User: What surface of the target, a DUF1090 domain-containing protein, does this nanobody cover?

Target: MLATTVVQAAGAEKGCMLKQQQIQKEIDYAKNYGNSYKQKGLETALANVKEHCTEASLKQEINEKIAEKQQKVNERESELKEAQANGDAKKIAKKQKKLLSAQQELDEAKKELSTYF

Starting nanobody: QVQLVESGGGLVQAGGSLRLSCAASGLTVSSYAMAWFRRAPGKEREFVAAIRQFLGRTYYADSVKGRFTISRDHAKNTVSLQMNSLRPEDTAVYYCAAAEFAFAAMVSRPNIYTYWGQGTRVTVSA

The predicted pose of the binder on its target:
């Protein structure tokens, strides 16, 4: 009975399918470099995605990542303002670099959301 | 190579407190799902608490809610379990565990965690 009916599973959803493909690519890379410890961790992650991923759960995960990266940007902005108020040119340059890096991470997380949704 | 090393276990009287720590190497604790499990003598592993990757939402077994607090420290790369109002039934070996990725609905399942520490023993006397 079950063999003749295709029940929609988490892996049939577009975002969850892309996540599985991404994890499989990471597994293939770990195999190619002989990193069996990373490979084991990724295989466990793939099995969990195949069994339990839904569009809602994946979206929640990506939005939480975006929120964390946004918090980091806000922290770096405050640190830069503090350095500017103190007039320390060396600290200002250092905080500007940290802010730029945090902004890039946030942009990447937002792209991940648009990729899957 | 991922390593998780628990510490902070010991003997404590009922009503007392302990703080467990899990030092991680080979992973960044904020990027992994981190959890505490425990095993009492003659029993199966039991979920205690988890903190999910990135934003760090926390999850607790009903038996420990309000008494235990999971937290992480990015600078030290550690995960901690603050255990208050301890009871004799909290006596167990406590294990730190990590997963590359965990959905919220799955955090209590031991089979999603790939990396495990050796455990630290907690004994709560009456």
């Amino acid at each position: 009975m079950l063999a003749t009916t295709v029940v929609q599973a988490a892996g049939a959803e577009k975002g969850c399918m892309l996540k599985q493909q991404q994890i499989q690519k990471e597994i293939d890379y770990a195999k190619n470099y002989g990193n069996s410890y990373k490979q084991k961790g990724l295989e466990t992650a793939l099995a969990n995605v195949k069994e339990h991923c839904t569009e809602a759960s994946l979206k929640q995960e990506i939005n939480e990542k975006i929120a964390e990266k946004q918090q980091k940007v806000n922290e770096r902005e405050s640190e830069l303002k503090e350095a500017q108020a103190n007039g320390d040119a060396k600290k200002i340059a250092k905080k500007q670099k940290k802010l730029l890096s945090a902004q890039q991470e946030l942009d990447e997380a937002k792209k991940e959301l648009s990729t899957y949704f | 190579q991922v390593q998780l090393v628990e510490s902070g276990g010991g003997l404590v009287q009922a009503g007392g407190s302990l703080r467990l720590s899990c030092a991680a190497s080979g992973l960044t604790v904020s990027s992994y799902a981190m959890a505490w499990f425990r095993r009492a003598p003659g029993k199966e592993r039991e979920f205690v608490a988890a903190i999910r990757q990135f934003l760090g939402r926390t999850y607790y077994a009903d038996s420990v809610k309000g008494r235990f607090t999971i937290s992480r420290d990015h600078a030290k790369n550690t995960v901690s379990l603050q255990m208050n109002s301890l009871r004799p039934e909290d006596t167990a070996v406590y294990y730190c565990a990590a997963a590359e990725f965990a959905f919220a609905a799955m955090v209590s399942r031991p089979n999603i965690y790939t990396y495990w520490g050796q455990g630290t023993r907690v004994t709560v006397s009456a």

Model: A mostly helical one. The binder's CDR2 loop faces a glutamate-rich stretch, while CDR3 lies across small, polar and hydrophobic side chains. Numbering is sequential along each chain, not an antibody scheme. All structures and binding outcomes here are computed, not measured.

User: Tell me if T114Q compromises binding.

Model: It doesn't; predicted binding strengthens, and the swap is kept. In CDR3, Thr114 touches target Lys40 and Gly41 and hydrogen-bonds to Thr44. Gln114 instead bonds to the backbone of Gly41 and lies against Thr44 and Ala45. Its longer reach probably suits this patch, although binder Glu100 loses its salt bridge to target Lys38.

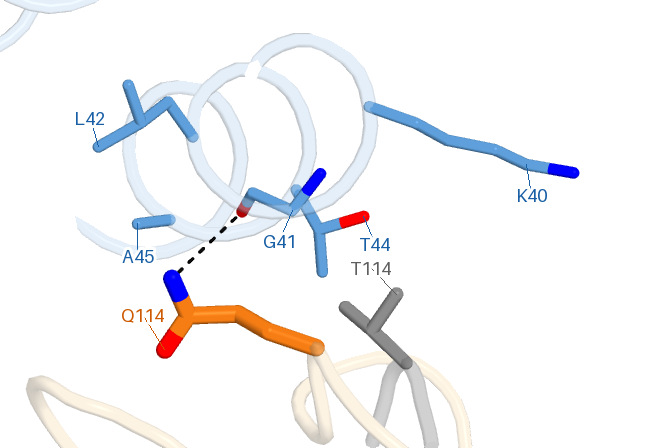
T114Q, old side chain gray and new orange, with target Lys40, Gly41, Thr44 and Ala45 in blue. Throughout, dashed lines are the polar contacts of just the one model drawn; the text follows the consensus of the predictions, so the two can differ.

User: Does F54Q undermine what the best design so far does well?

Model: Yes, severely, in the prediction. Phe54 in CDR2 rests against target Glu61, Glu64, Lys65 and Glu68, and the glutamine variant cannot be placed reliably. A ring may cover the carbon stems of those charged residues better than a flexible amide.

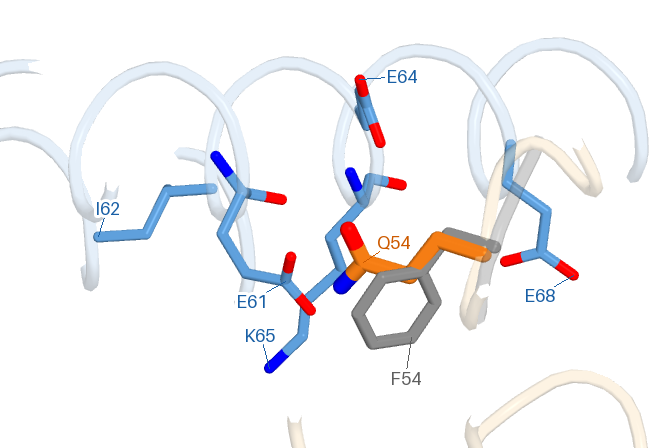
F54Q laid onto the earlier design's pose, near target Glu61, Glu64, Lys65 and Glu68.

User: How does R109S with Y115V change binding?

Model: It erodes predicted binding. In CDR3, Arg109 only grazes target His52, while Tyr115 sits against target Tyr37 and Gly41. Valine may be too short there, but the variant's placement is uncertain and either swap could be responsible.

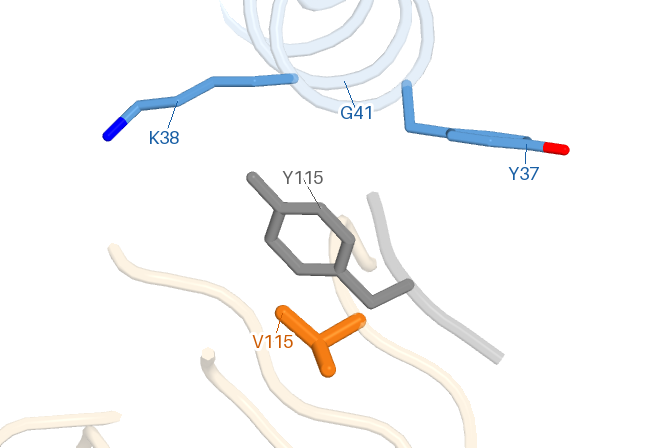
Y115V beside target Tyr37, Lys38 and Gly41.

User: Is binding preserved with F103L and I112V?

Model: No, it is predicted to fall sharply. In CDR3, Phe103 nestles against target His52, Cys53 and Ser57, and Ile112 meets target Asn48. Both swaps shrink a hydrophobic side chain, perhaps loosening the fit, though no dependable bound structure emerges.

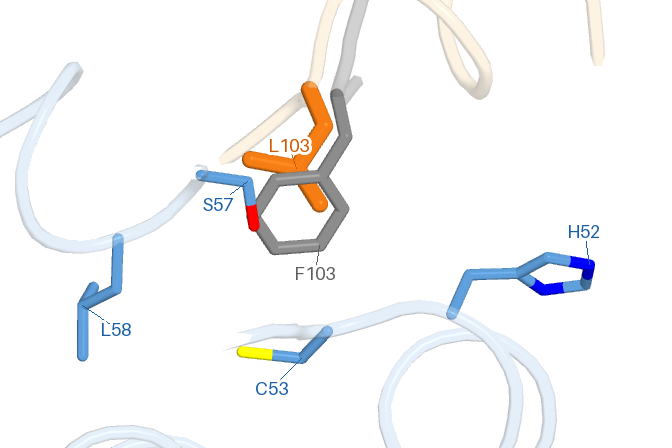
F103L beside target His52, Cys53, Ser57 and Leu58.

User: Tell me if F54R compromises binding.

Model: Yes, modelled binding suffers greatly, with no clear docking position. Arginine might seem a match for the target glutamates around binder Phe54, but positive charge apparently cannot replace the ring's packing.

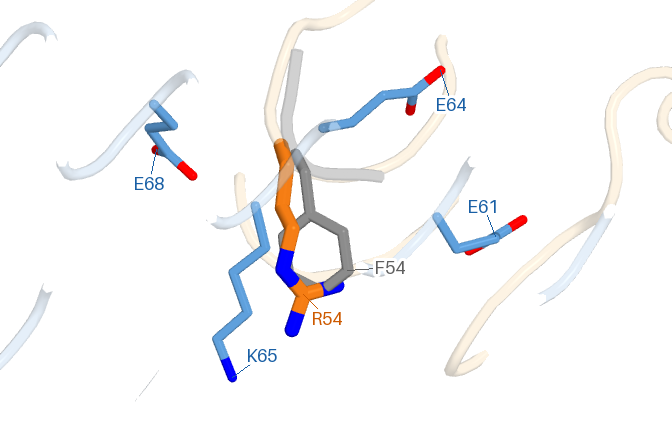
F54R beside target Glu61, Glu64, Lys65 and Glu68.

User: Does F54Y with V107I undermine the best design so far?

Model: No, it is predicted to build on it, and both swaps carry forward. Tyr54 keeps the ring's contacts with target Glu61, Glu64, Lys65 and Glu68, adding a hydroxyl that may suit these polar surroundings. CDR3 position 107 has no lasting target contact with either side chain, but its contribution cannot be separated.

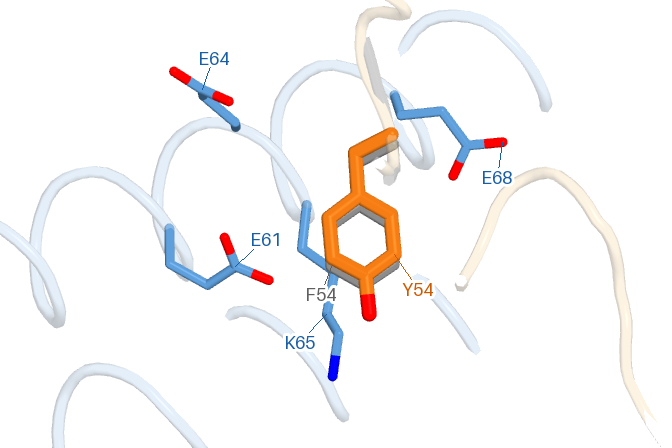
F54Y beside target Glu61, Glu64, Lys65 and Glu68.

User: Explain briefly how Y115F changes binding.

Model: It weakens computed binding. Phe115 meets target Tyr37 and Gly41 just as tyrosine does. The hydroxyl seems to matter, but the contacts don't show why.

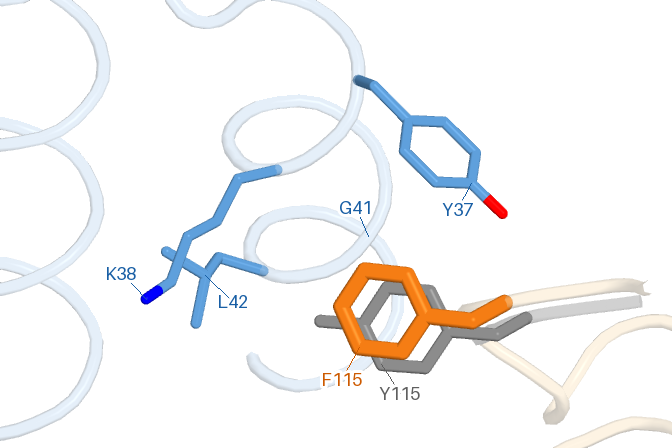
Y115F beside target Tyr37, Lys38, Gly41 and Leu42.

User: Is binding preserved with Y54L and M106Q?

Model: No, expected binding is greatly reduced, and the complex is poorly defined. Leucine removes the ring facing the target's acidic stretch, while glutamine replaces the CDR3 methionine against target His52. Ring loss is a plausible cause, though not isolated here.

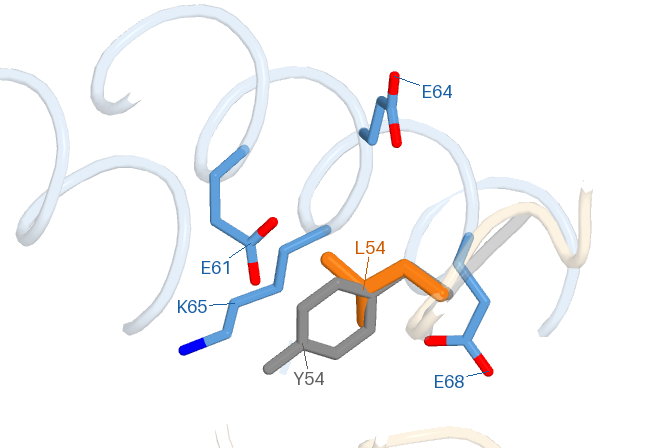
Y54L laid onto the earlier design's pose, near target Glu61, Glu64, Lys65 and Glu68.

User: Tell me if F103H with Y115G compromises binding.

Model: Yes, the predicted loss is large, with no trustworthy placement. Histidine offers a smaller, more polar ring to target His52, Cys53 and Ser57, and glycine removes the side chain that meets target Tyr37. Either could cost packing.

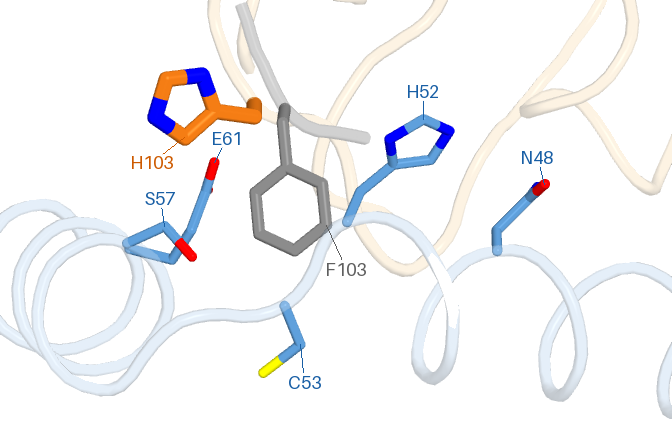
F103H beside target Asn48, His52, Cys53 and Ser57.

User: Does S31I with Y113F undermine the best design so far?

Model: Yes, heavily, by the prediction. Yet CDR1 position 31 has no stable target contact, and CDR3 position 113 only brushes target Thr44, before and after. Contacts shift elsewhere, with binder Gln114 losing its bond to target Gly41 and binder Phe103 leaving target His52. New salt bridges also form, so the contacts don't fully explain the drop.

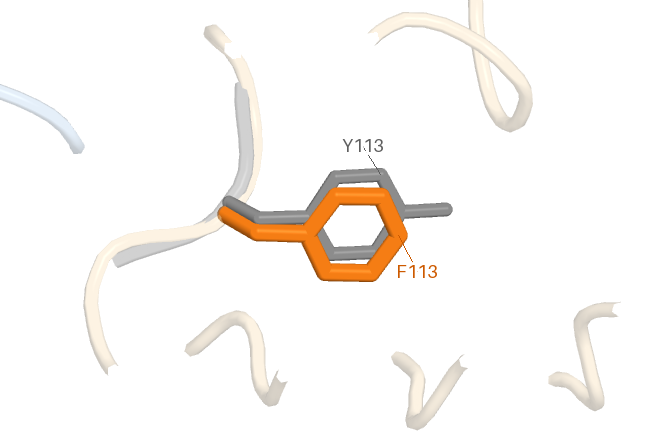
Y113F, with no target residue close enough to draw.

User: How does Y54E with Y115N change binding?

Model: It erodes predicted binding steeply, leaving no convincing complex. Glu54 would bring negative charge among the target's glutamates, and Asn115 removes the ring against target Tyr37. Repulsion and lost packing may both contribute.

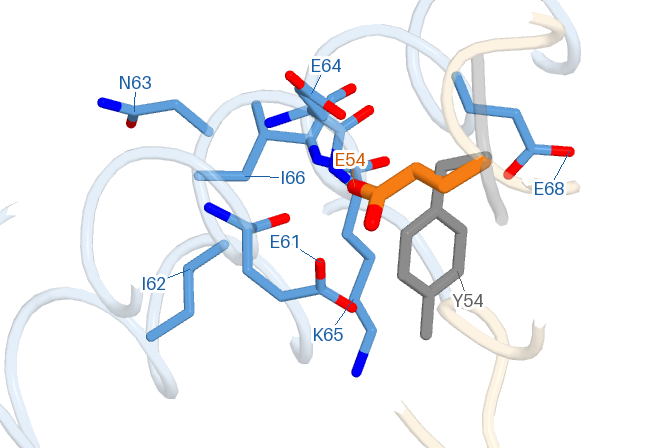
Y54E laid onto the earlier design's pose, near target Glu61, Glu64, Lys65 and Glu68.

User: Is binding preserved in the Q114V variant?

Model: No, computed binding is much reduced. Val114 touches target Lys40, Gly41 and Thr44, much as threonine does, but lacks glutamine's hydrogen bond to the Gly41 backbone and its contact with Ala45. Length and a polar tip appear to beat a short, branched side chain.

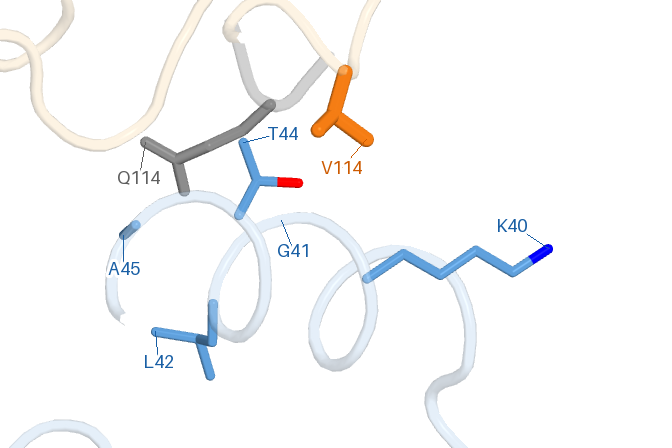
Q114V beside target Lys40, Gly41, Thr44 and Ala45.

User: Tell me if F103G compromises binding.

Model: Yes, predicted binding drops drastically, and the binder finds no settled position. Glycine leaves no side chain to meet target His52, Cys53 and Ser57, and may also slacken the loop. This lone swap suggests Phe103 is an anchor.

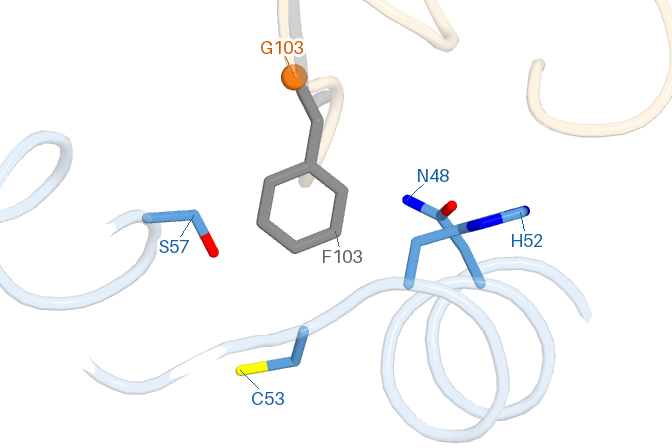
F103G laid onto the earlier design's pose, near target Asn48, His52, Cys53 and Ser57.

User: Does M106G undermine the best design so far?

Model: No, it improves on it in the prediction and is kept. Met106 leans on target His52, which Gly106 hardly reaches. Binder Gln1 now touches target Tyr37 and binder Val2 forms a backbone hydrogen bond to it, while binder Tyr54 loses target Glu61 and Glu64. Glycine may let the nanobody settle differently.

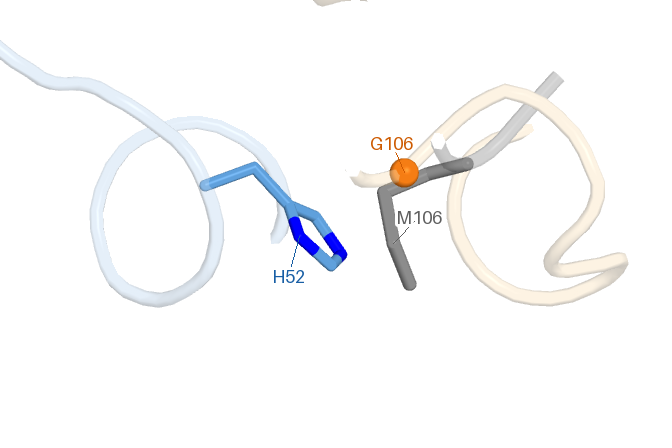
M106G beside target His52.

User: Explain briefly how Y54H with F101I changes binding.

Model: It boosts predicted binding, and both swaps stay. His54 keeps tyrosine's packing against target Lys65 and Glu68, regains Glu64, and hydrogen-bonds to Glu61 and Glu68. In CDR3, Ile101 trades phenylalanine's broad contact, including target Lys19, Ile23 and Val49, for Glu61, retaining a backbone hydrogen bond to Asn48. A hydrogen-bonding ring plausibly suits the acidic helix, but neither swap earns the credit alone.

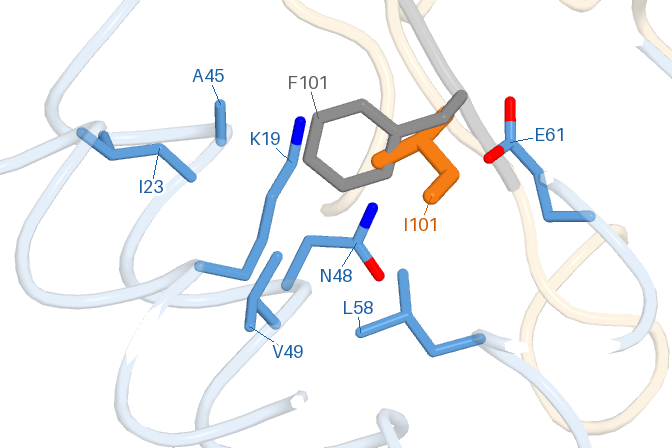
F101I with target Lys19, Ile23, Asn48, Val49 and Glu61.

User: Is binding preserved in the I112Y variant?

Model: No, modelled binding is far weaker. Ile112 touches target Asn48, whereas Tyr112 also reaches Ala47 and His52 and hydrogen-bonds to Glu51. Those added contacts don't explain the loss; the ring may be too bulky.

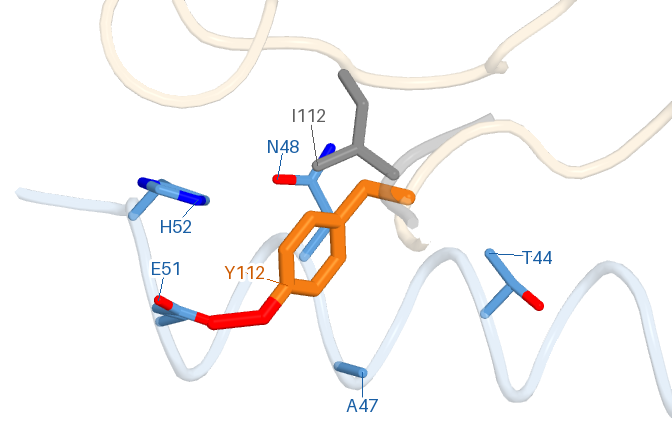
I112Y beside target Ala47, Asn48, Glu51 and His52.

User: Tell me if H54A with Y115F compromises binding.

Model: Yes, predicted binding declines. Ala54 still touches target Glu64 and Glu68 but loses histidine's hydrogen bonds. Phe115 gives up tyrosine's contact with target Tyr37 and only skims Gly41. Both losses may contribute.

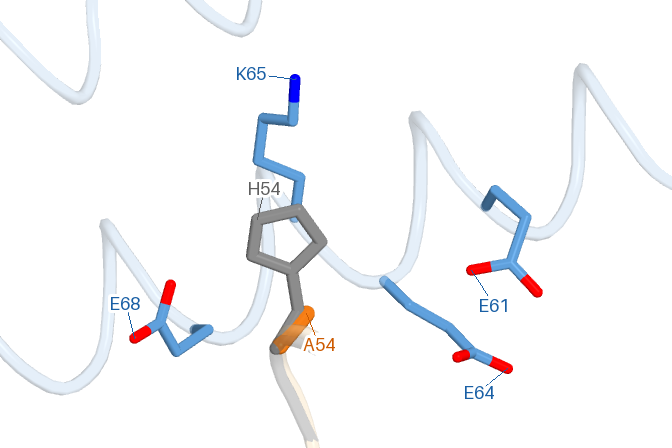
H54A beside target Glu61, Glu64, Lys65 and Glu68.

User: Which design ranks highest overall?

Model: The one carrying F54H, F101I, M106G, V107I and T114Q relative to the start. Its predicted binding is far better than the starting nanobody's, and its interface is modelled with confidence.

Its sequence: QVQLVESGGGLVQAGGSLRLSCAASGLTVSSYAMAWFRRAPGKEREFVAAIRQHLGRTYYADSVKGRFTISRDHAKNTVSLQMNSLRPEDTAVYYCAAAEIAFAAGISRPNIYQYWGQGTRVTVSA

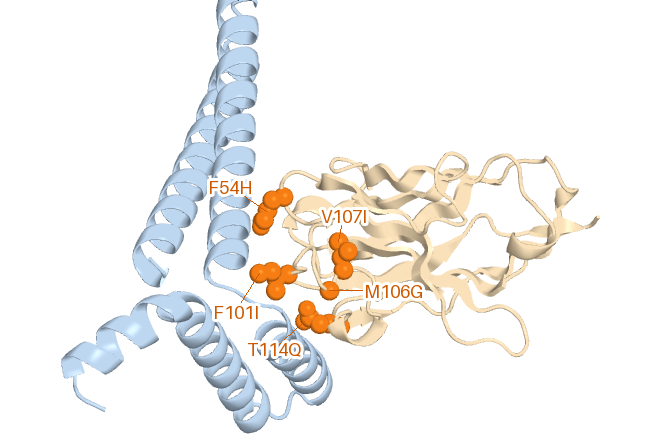
The final complex, target pale blue and binder pale orange, with side chains that differ from the start as orange spheres.

User: What does this target want from a binder?

Model: The predictions favor a ring at binder position 54 against the target's acidic helix, with hydrogen-bonding histidine in the top design, alongside Ile101. In CDR3 they favor Phe103 against target His52, Cys53 and Ser57, Ile112 against target Asn48, Gln114 reaching the backbone of target Gly41, and Tyr115, hydroxyl included, against target Tyr37. Binder position 106 does better with glycine than methionine.

In the binder, they disfavor glutamine or arginine at 54, glycine at 103, tyrosine at 112, valine at 114 and phenylalanine at 115. Paired swaps warn less directly against leucine, glutamate or alanine at 54, smaller side chains at 103 and 115, and S31I with Y113F.